Side-chain preferences of a nanobody modelled against a ribonuclease P protein

The target is the protein component of ribonuclease P, the enzyme that trims precursor tRNA, from Candidatus Onthousia. The site is a largely helical surface, and the binder is a 115-residue nanobody. All structures and binding effects described here come from prediction, not from experiment.

Target sequence: MNKKYIVKESRVFDEVIESGKKIKNYNFVIFYKEKKDSPTKYGITVPKKVGKAHIRNNLKRKVRAIIRNYNKNYEKNYNCIIIIRNSCLNLSYQELSSSLQYLLDKIK

Starting nanobody: QVQLVESGGALVQPGGSLRLSCAASGFTVSKYDMRWYRQAPGKEREWVAGMYITIDGTSYEDSVKGRFTISRDDARNTVYLQMNSLKPEDTAVYYCNVKDSREYWGQGTQVTVSS

Computed backbone of the complex, before any changes:
């Protein structure tokens, strides 16, 4: 995923979680907060309880690919923080993709 | 080869109803997320409704919620958009969409809501 689409700063990460809007399903929690500048940026996190580091990194890699291919320009610009939940361990790539896109389509 | 063919678009009066169809070939509609988009003249294509395989559910853009219903017929490999209480603002070309490794669109079907 291109670096310009990544939330890099922990300050921004914390701000979005603390004061952003929240949407979730069984597999993901997404916090998002409007910002003035383009483009929409994404941060991805997997709680340590979900699994060992290689398992968590594999999930992140899959979610990055889903976001890269999602290719939707929202009318507004956001910082989005995506939290991957334990239930994602049992999902195929297609299932991860469907579940994440359900939430992403609703962001307005 | 993946193909999507929309049909059912027509001229209707405000308050009327239409059912759009999206006949799919080259894949099984129940195995992929299926979406309807629309595009009014001079505007960007906008998401209207989606049917998602993982959560076994549907989702709608706010302005159509409660008026439009997405559904499918697995035997006919077809997705539908039932549109009730139509408004002039619903006037657009409606497109069916599927996305796997590539994104596929139908040709669109024109819906016109006018007195």
């Amino acid at each position: 995923m291109n670096k310009k689409y990544i939330v890099k700063e922990s300050r921004v990460f914390d701000e979005v979680i603390e004061s952003g809007k929240k949407i979730k399903n069984y597999n993901f929690v997404i916090f998002y907060k409007e910002k003035k500048d383009s483009p929409t940026k994404y941060g991805i996190t997997v709680p340590k309880k979900v699994g060992k580091a290689h398992i968590r990194n594999n999930l992140k890699r899959k979610v990055r690919a889903i976001i890269r291919n999602y290719n939707k320009n929202y009318e507004k610009n956001y910082n989005c923080i995506i939290i991957i939940r334990n239930s994602c361990l049992n999902l195929s790539y297609q299932e991860l993709s469907s579940s994440l896109q359900y939430l992403l389509d609703k962001i307005k | 080869q993946v193909q999507l063919v929309e049909s059912g678009g027509a001229l209707v009066q405000p308050g009327g109803s239409l059912r759009l169809s999206c006949a799919a070939s080259g894949f099984t509609v129940s195995k992929y997320d299926m979406r309807w988009y629309r595009q009014a003249p001079g505007k960007e294509r906008e998401w209207v409704a989606g049917m998602y395989i993982t959560i076994d559910g549907t989702s709608y853009e706010d302005s159509v919620k409660g008026r439009f219903t997405i559904s499918r017929d697995d035997a006919r490999n077809t997705v539908y958009l039932q549109m009730n209480s139509l408004k002039p603002e619903d006037t657009a070309v409606y497109y069916c969409n599927v996305k796997d490794s590539r994104e596929y669109w139908g040709q669109g079907t024109q819906v016109t809501v006018s007195s």

Numbering is sequential along each chain rather than by an antibody scheme. Initially, the binder's CDR2 lies along the target helix running from Q94 to K106, while CDR3 reaches target N69 and Y70. Each round alters the incumbent, the best design so far.

Round 1. K31→R/Y52→N probably leaves the binder holding the target far less tightly. In the incumbent, Y52 of CDR2 rests against target Y102 and D105 and hydrogen-bonds to the latter, while the backbone of K31 in CDR1 bonds to target Q94. The variant has no reliable placement. Arginine preserves backbone and charge, so suspicion falls on the lost ring.

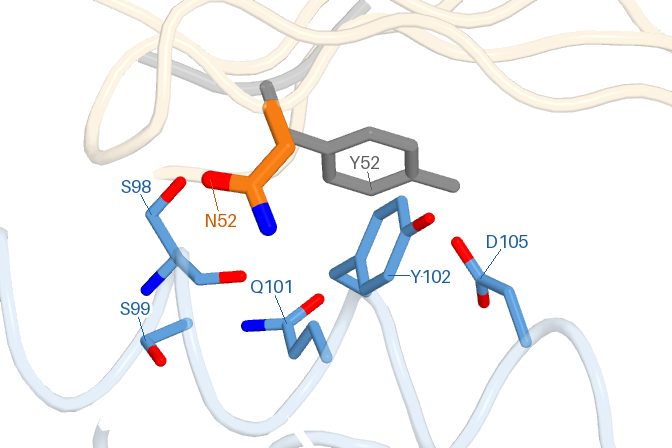
Y52→N overlaid on the incumbent's pose near target Y102 and D105, with the old side chain gray, the new one orange and target residues blue. These views use one predicted model apiece and draw its polar contacts as dashes; only those that persist from model to model count as bonds in the text.

Round 2. For Y52→Q/T54→H, the predicted binding verdict is much worsened. Binder T54 fits against target E95, S98 and S99, hydrogen-bonding to the first two. Histidine is bulkier, and glutamine lacks tyrosine's flat face, but without a credible complex their effects cannot be separated.

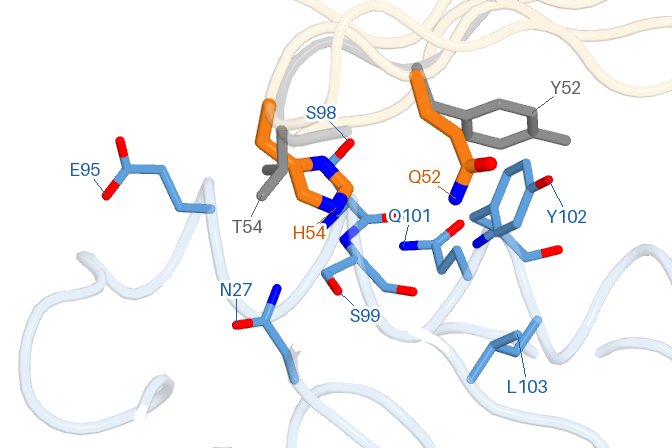
Y52→Q/T54→H overlaid on the incumbent's pose near target E95, S98 and Y102.

Round 3. With D33→H/Y52→F applied, binding is expected to be greatly reduced. Phenylalanine keeps the ring but cannot hydrogen-bond to target D105, and histidine replaces the CDR1 carboxylate that bonds to target S98. Either change could explain why no dependable pose emerges.

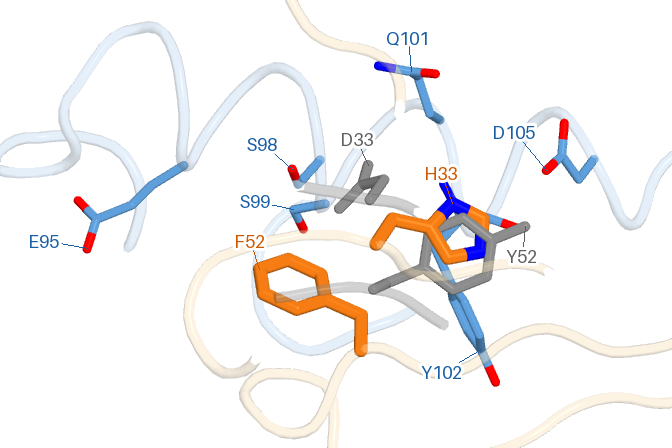
D33→H/Y52→F beside target S98, Y102 and D105.

Round 4. Modelling Y32→L/Y52→H suggests far poorer binding, and the docking is uncertain. Binder Y32 only grazes target Q94, so position 52 is the likelier cause: histidine may be too short to reproduce tyrosine's bond to target D105.

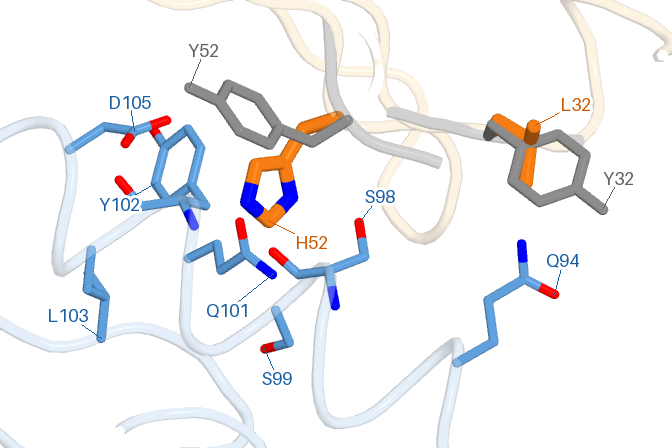
Y32→L/Y52→H overlaid on the incumbent's pose near target Q94, Y102 and D105.

Round 5. When K99→L is modelled, the complex is strongly destabilized and has no trustworthy pose. This CDR3 lysine hydrogen-bonds to the backbone of target N69 and Y70. Leucine cannot, and in this design it apparently offers nothing in exchange.

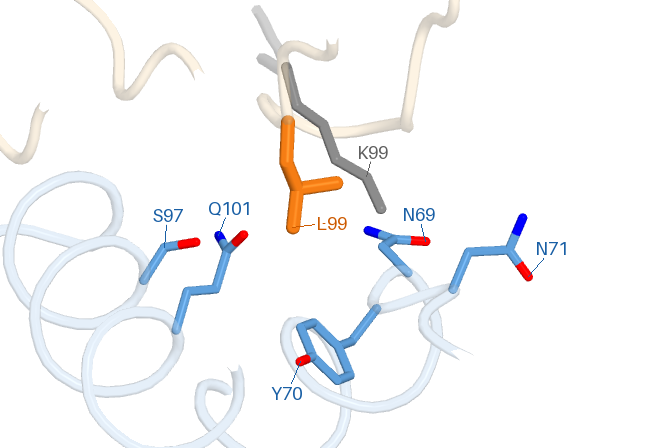
K99→L near target N69, Y70 and N71.

Round 6. Y52→A/S59→N is predicted to leave the binder far more weakly attached. Both original CDR2 residues touch target Y102, and alanine strips away the ring and hydroxyl at 52. The variant cannot be placed with confidence, and asparagine's share is unknown.

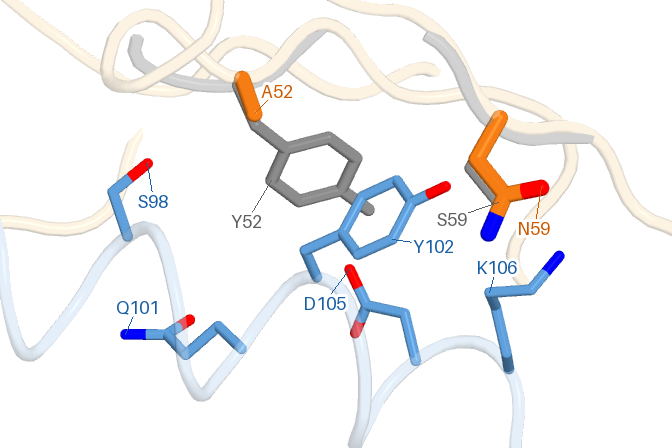
Y52→A/S59→N overlaid on the incumbent's pose near target Y102, D105 and K106.

Round 7. The computed verdict on R35→N/I53→Y is much worse binding, with no settled pose. Binder R35 forms a salt bridge with target D105 and a hydrogen bond with Q101, and asparagine has neither its charge nor its reach. Tyrosine meanwhile adds bulk where binder I53 meets target Q94.

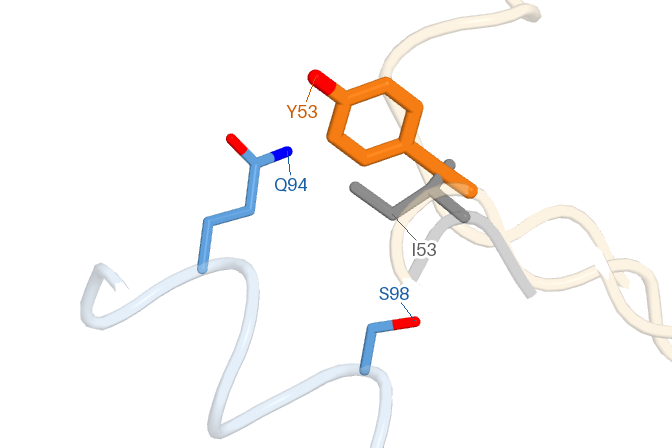
I53→Y overlaid on the incumbent's pose near target Q94 and S98.

Round 8. With T54→Y/E103→N applied, predicted binding is greatly enhanced, and this design becomes the incumbent. Y54 lies against target Q94 and E95, retaining the backbone bond to S98. In CDR3, where E103 had no lasting contact, N103 hydrogen-bonds to the backbone of target N71; an amide can donate to a carbonyl, whereas a carboxylate cannot. Framework E44 and W47 gain contact with target E75 and K106 respectively, while binder K31 and I53 lose their backbone bonds. Neither substitution can be credited alone.

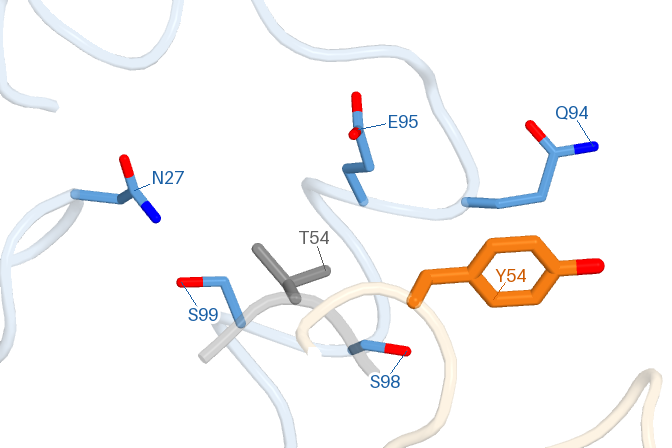
T54→Y beside target Q94, E95 and S98.

Round 9. Modelling R35→N/K99→V points to far poorer binding. N35 keeps none of arginine's contacts with target Q101 and D105, and the binder adopts a different pose, with V99 against target N90 instead of Y70. Losing the salt bridge plausibly helps unseat it.

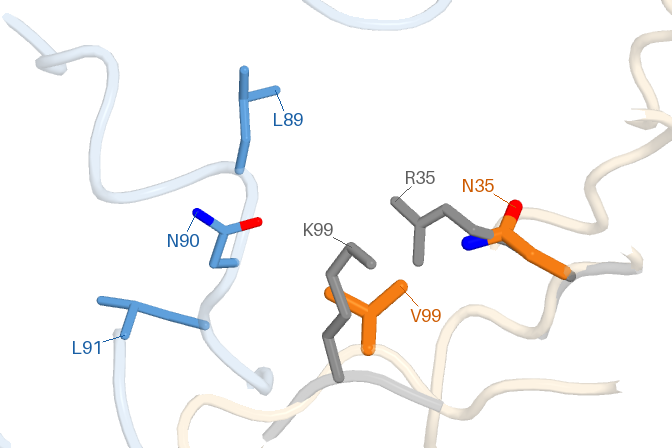
R35→N/K99→V near target L89, N90 and L91, with the old binder overlaid on the new pose.

Round 10. When Y52→N/Y54→R is modelled, the complex is severely destabilized, and its geometry is unresolved. Both rings lying on the target helix are removed, from Q101, Y102 and D105 at one end and Q94 and E95 at the other. Any attraction of arginine to target E95 seems insufficient.

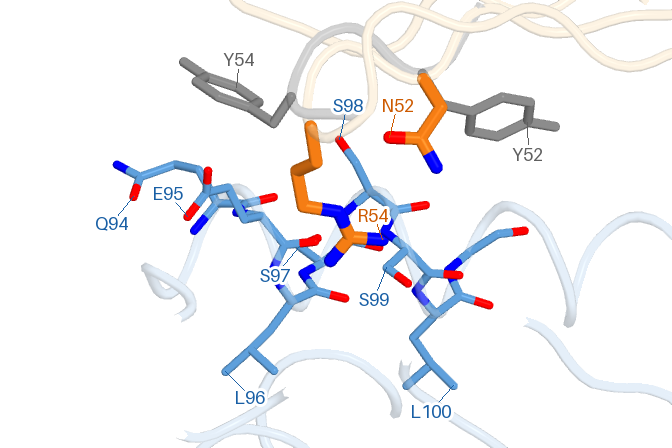
Y52→N/Y54→R overlaid on the incumbent's pose near target E95, S98 and Q101.

Round 11. D33→Y probably leaves the binder gripping far less tightly. The tyrosine extends beyond target S98 to Q101, Y102 and D105, but the pose shifts, and the framework loses its packing on target E75 and K106. The ring appears to win local contacts at the expense of the wider fit.

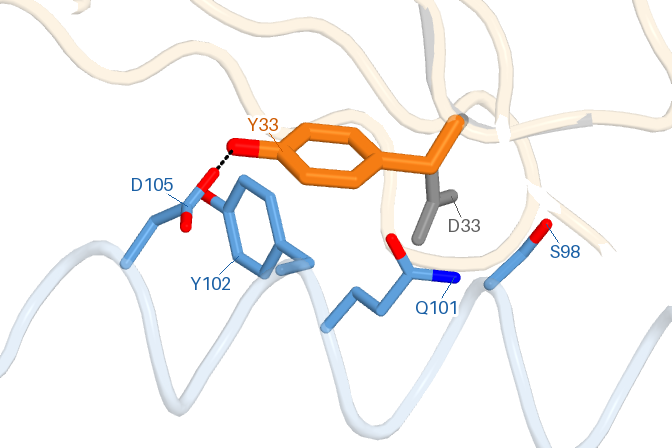
D33→Y beside target S98, Q101, Y102 and D105, with the old binder overlaid on the new pose.

Round 12. For R35→G, the predicted verdict is worsened binding. Glycine gives up the bonds to target Q101 and D105. Binder W47 and K99 form new bonds to D105, perhaps softening the loss, though K99 leaves target Y70. This lone substitution shows that the arginine contributes in its own right.

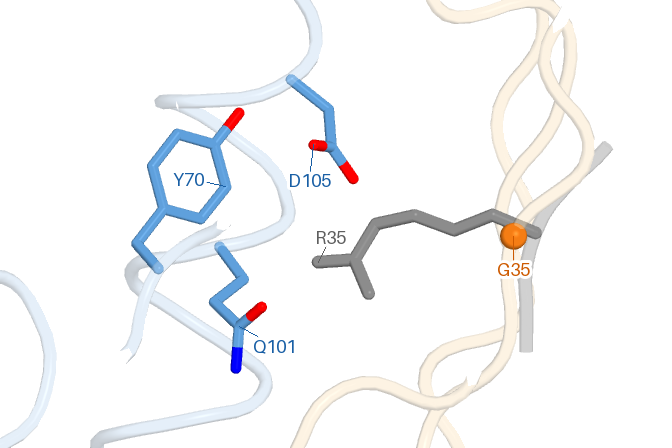
R35→G near target Y70, Q101 and D105.

Round 13. With I53→D/D100→K applied, binding is expected to fall sharply, and no convincing complex is found. Binder I53 and D100 only brush target S98 and N69 respectively, so their contacts do not explain the result. The altered charges may disturb the loops themselves.

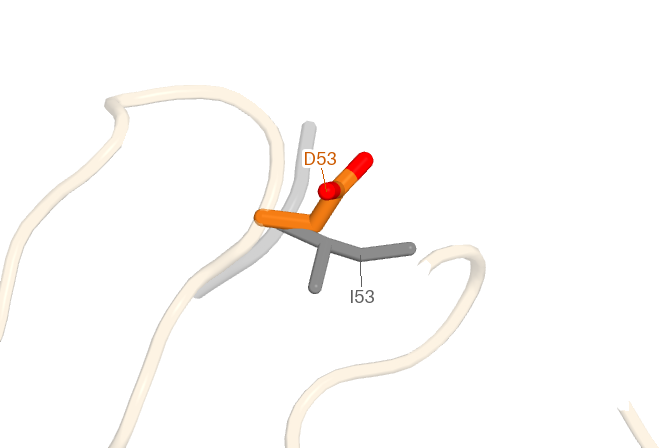
Close-up of I53→D, with no target residue near enough to be drawn.

Round 14. Modelling Y52→L suggests far poorer binding, without a reliable pose. This substitution isolates position 52, whose tyrosine contacts target Q101, Y102 and D105. Hydrophobic bulk alone apparently cannot replace a flat ring tipped with a hydrogen-bond donor.

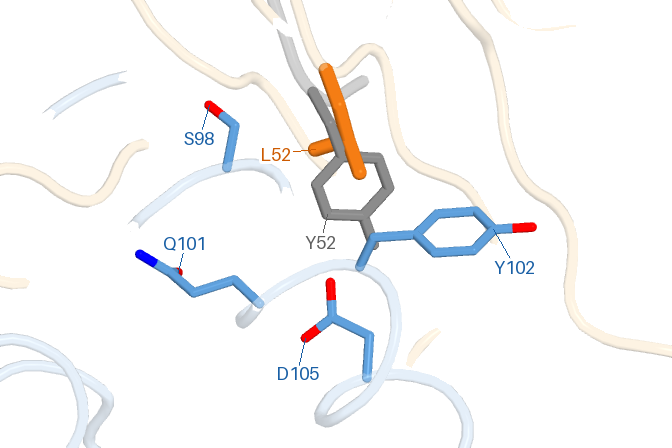
Y52→L beside target Q101, Y102 and D105.

Round 15. When Y52→W/Y54→N is modelled, the complex is greatly destabilized and its arrangement uncertain. Tryptophan is aromatic and can donate a hydrogen bond, but its shape may not suit target Y102 and D105. Asparagine also removes the ring covering target Q94 and E95, so the cause is ambiguous.

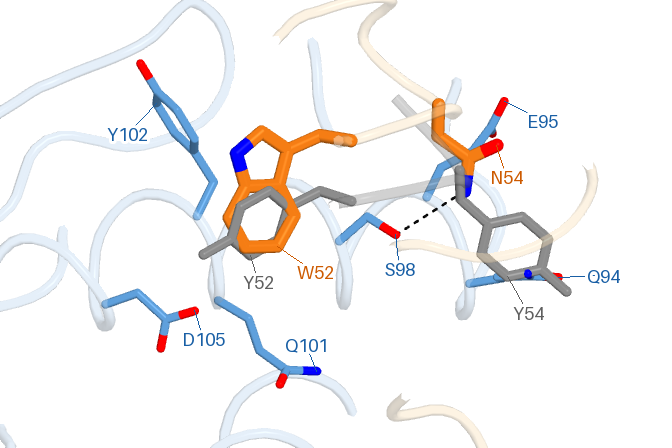
Y52→W/Y54→N near target Q94, E95, Y102 and D105.

Round 16. I55→L/D100→E is predicted to leave binding far weaker. Binder I55 touches target S98, S99 and Y102, whereas leucine keeps only Y102, and Y54 loses its backbone bond to S98. E100 also loses a marginal contact with target N69. Isoleucine's branching near the backbone may help seat CDR2.

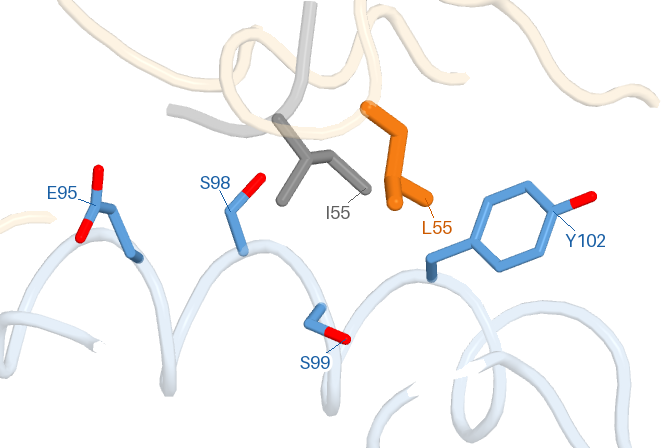
I55→L beside target S98, S99 and Y102.

Round 17. The computed verdict on G57→I is improved binding, and the substitution is carried forward. Glycine makes no stable contact, while isoleucine joins the CDR2 residues around target Y102. It probably buries more of that aromatic ring, and it costs no existing contact.

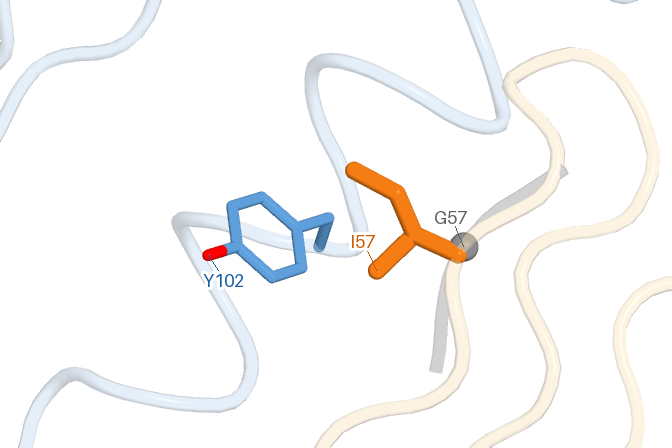
G57→I beside target Y102.

Round 18. With K31→S/K99→I applied, predicted binding is enhanced, giving a new incumbent. Position 31 has no lasting contact before or after. I99 packs against target N69 as well as Y70, and framework Y37 gains a hydrogen bond to target K72, although that lysine now lies near the like-charged binder R35. Isoleucine is the likelier contributor, but leucine and valine fared badly in other backgrounds, so shape or context seems to matter beyond hydrophobicity.

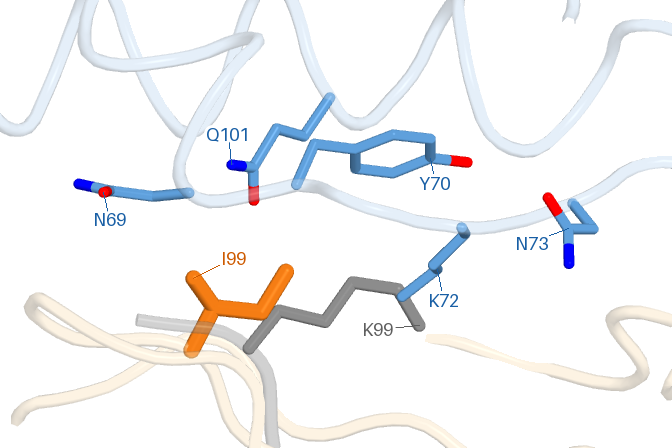
K99→I near target N69, Y70 and K72.

Round 19. Modelling R35→Y/N103→T suggests poorer binding. Y35 keeps the hydrogen bond to target Q101 and removes the like-charge pairing with K72, but forfeits the D105 salt bridge. T103 bonds to the backbone of target N69, giving up asparagine's backbone bonds to Y70 and N71 and its packing on K72. Both exchanges may contribute.

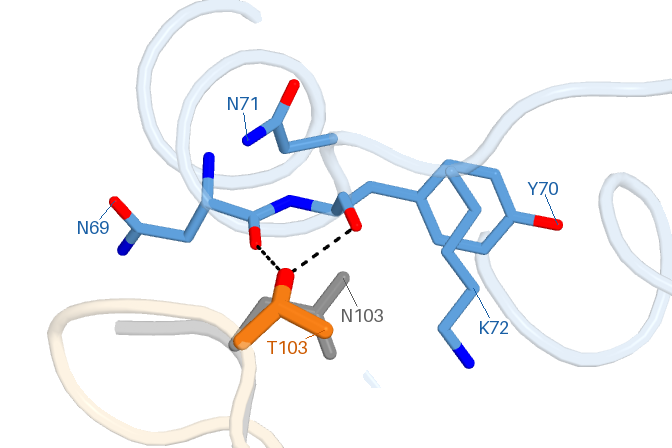
N103→T near target N69, Y70, N71 and K72.

The best design overall is that of round 18, carrying K31→S/T54→Y/G57→I/K99→I/E103→N. It is predicted to bind far better than the starting nanobody, through a confidently modelled interface.

Final nanobody: QVQLVESGGALVQPGGSLRLSCAASGFTVSSYDMRWYRQAPGKEREWVAGMYIYIDITSYEDSVKGRFTISRDDARNTVYLQMNSLKPEDTAVYYCNVIDSRNYWGQGTQVTVSS

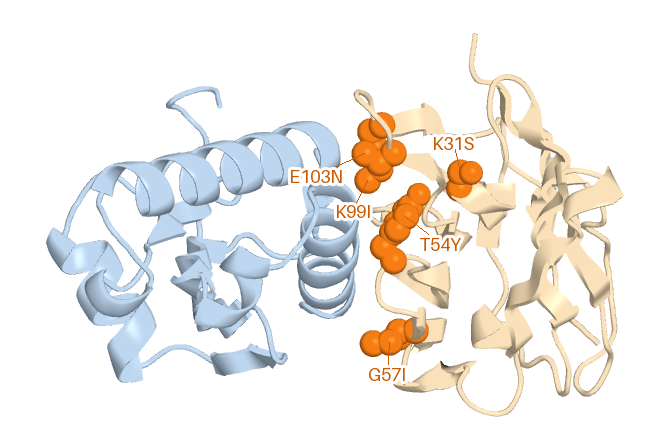
The final complex, with the target pale blue, the binder pale orange and side chains that differ from the start as orange spheres.

The predictions favor a binder that covers target Y102 and supplies hydrogen bonds and positive charge to target D105. On the binder, this means tyrosine at 52, arginine at 35 and isoleucine at 55 and 57, with a small aspartate at 33 bonding to target S98. Tyrosine at 54 suits target Q94 and E95, while isoleucine at 99 and asparagine at 103 suit the stretch from target N69 to K72, although these three were introduced only in paired substitutions. Framework Y37, E44, W47 and E61 extend the interface to target K72, E75, K106 and K108, but their alternatives are untested.

The predictions disfavor replacing binder Y52 or R35, placing a bulky ring at 33, and treating leucine as interchangeable with isoleucine. Added bulk appears most useful where it reaches uncovered target surface without displacing the established pose.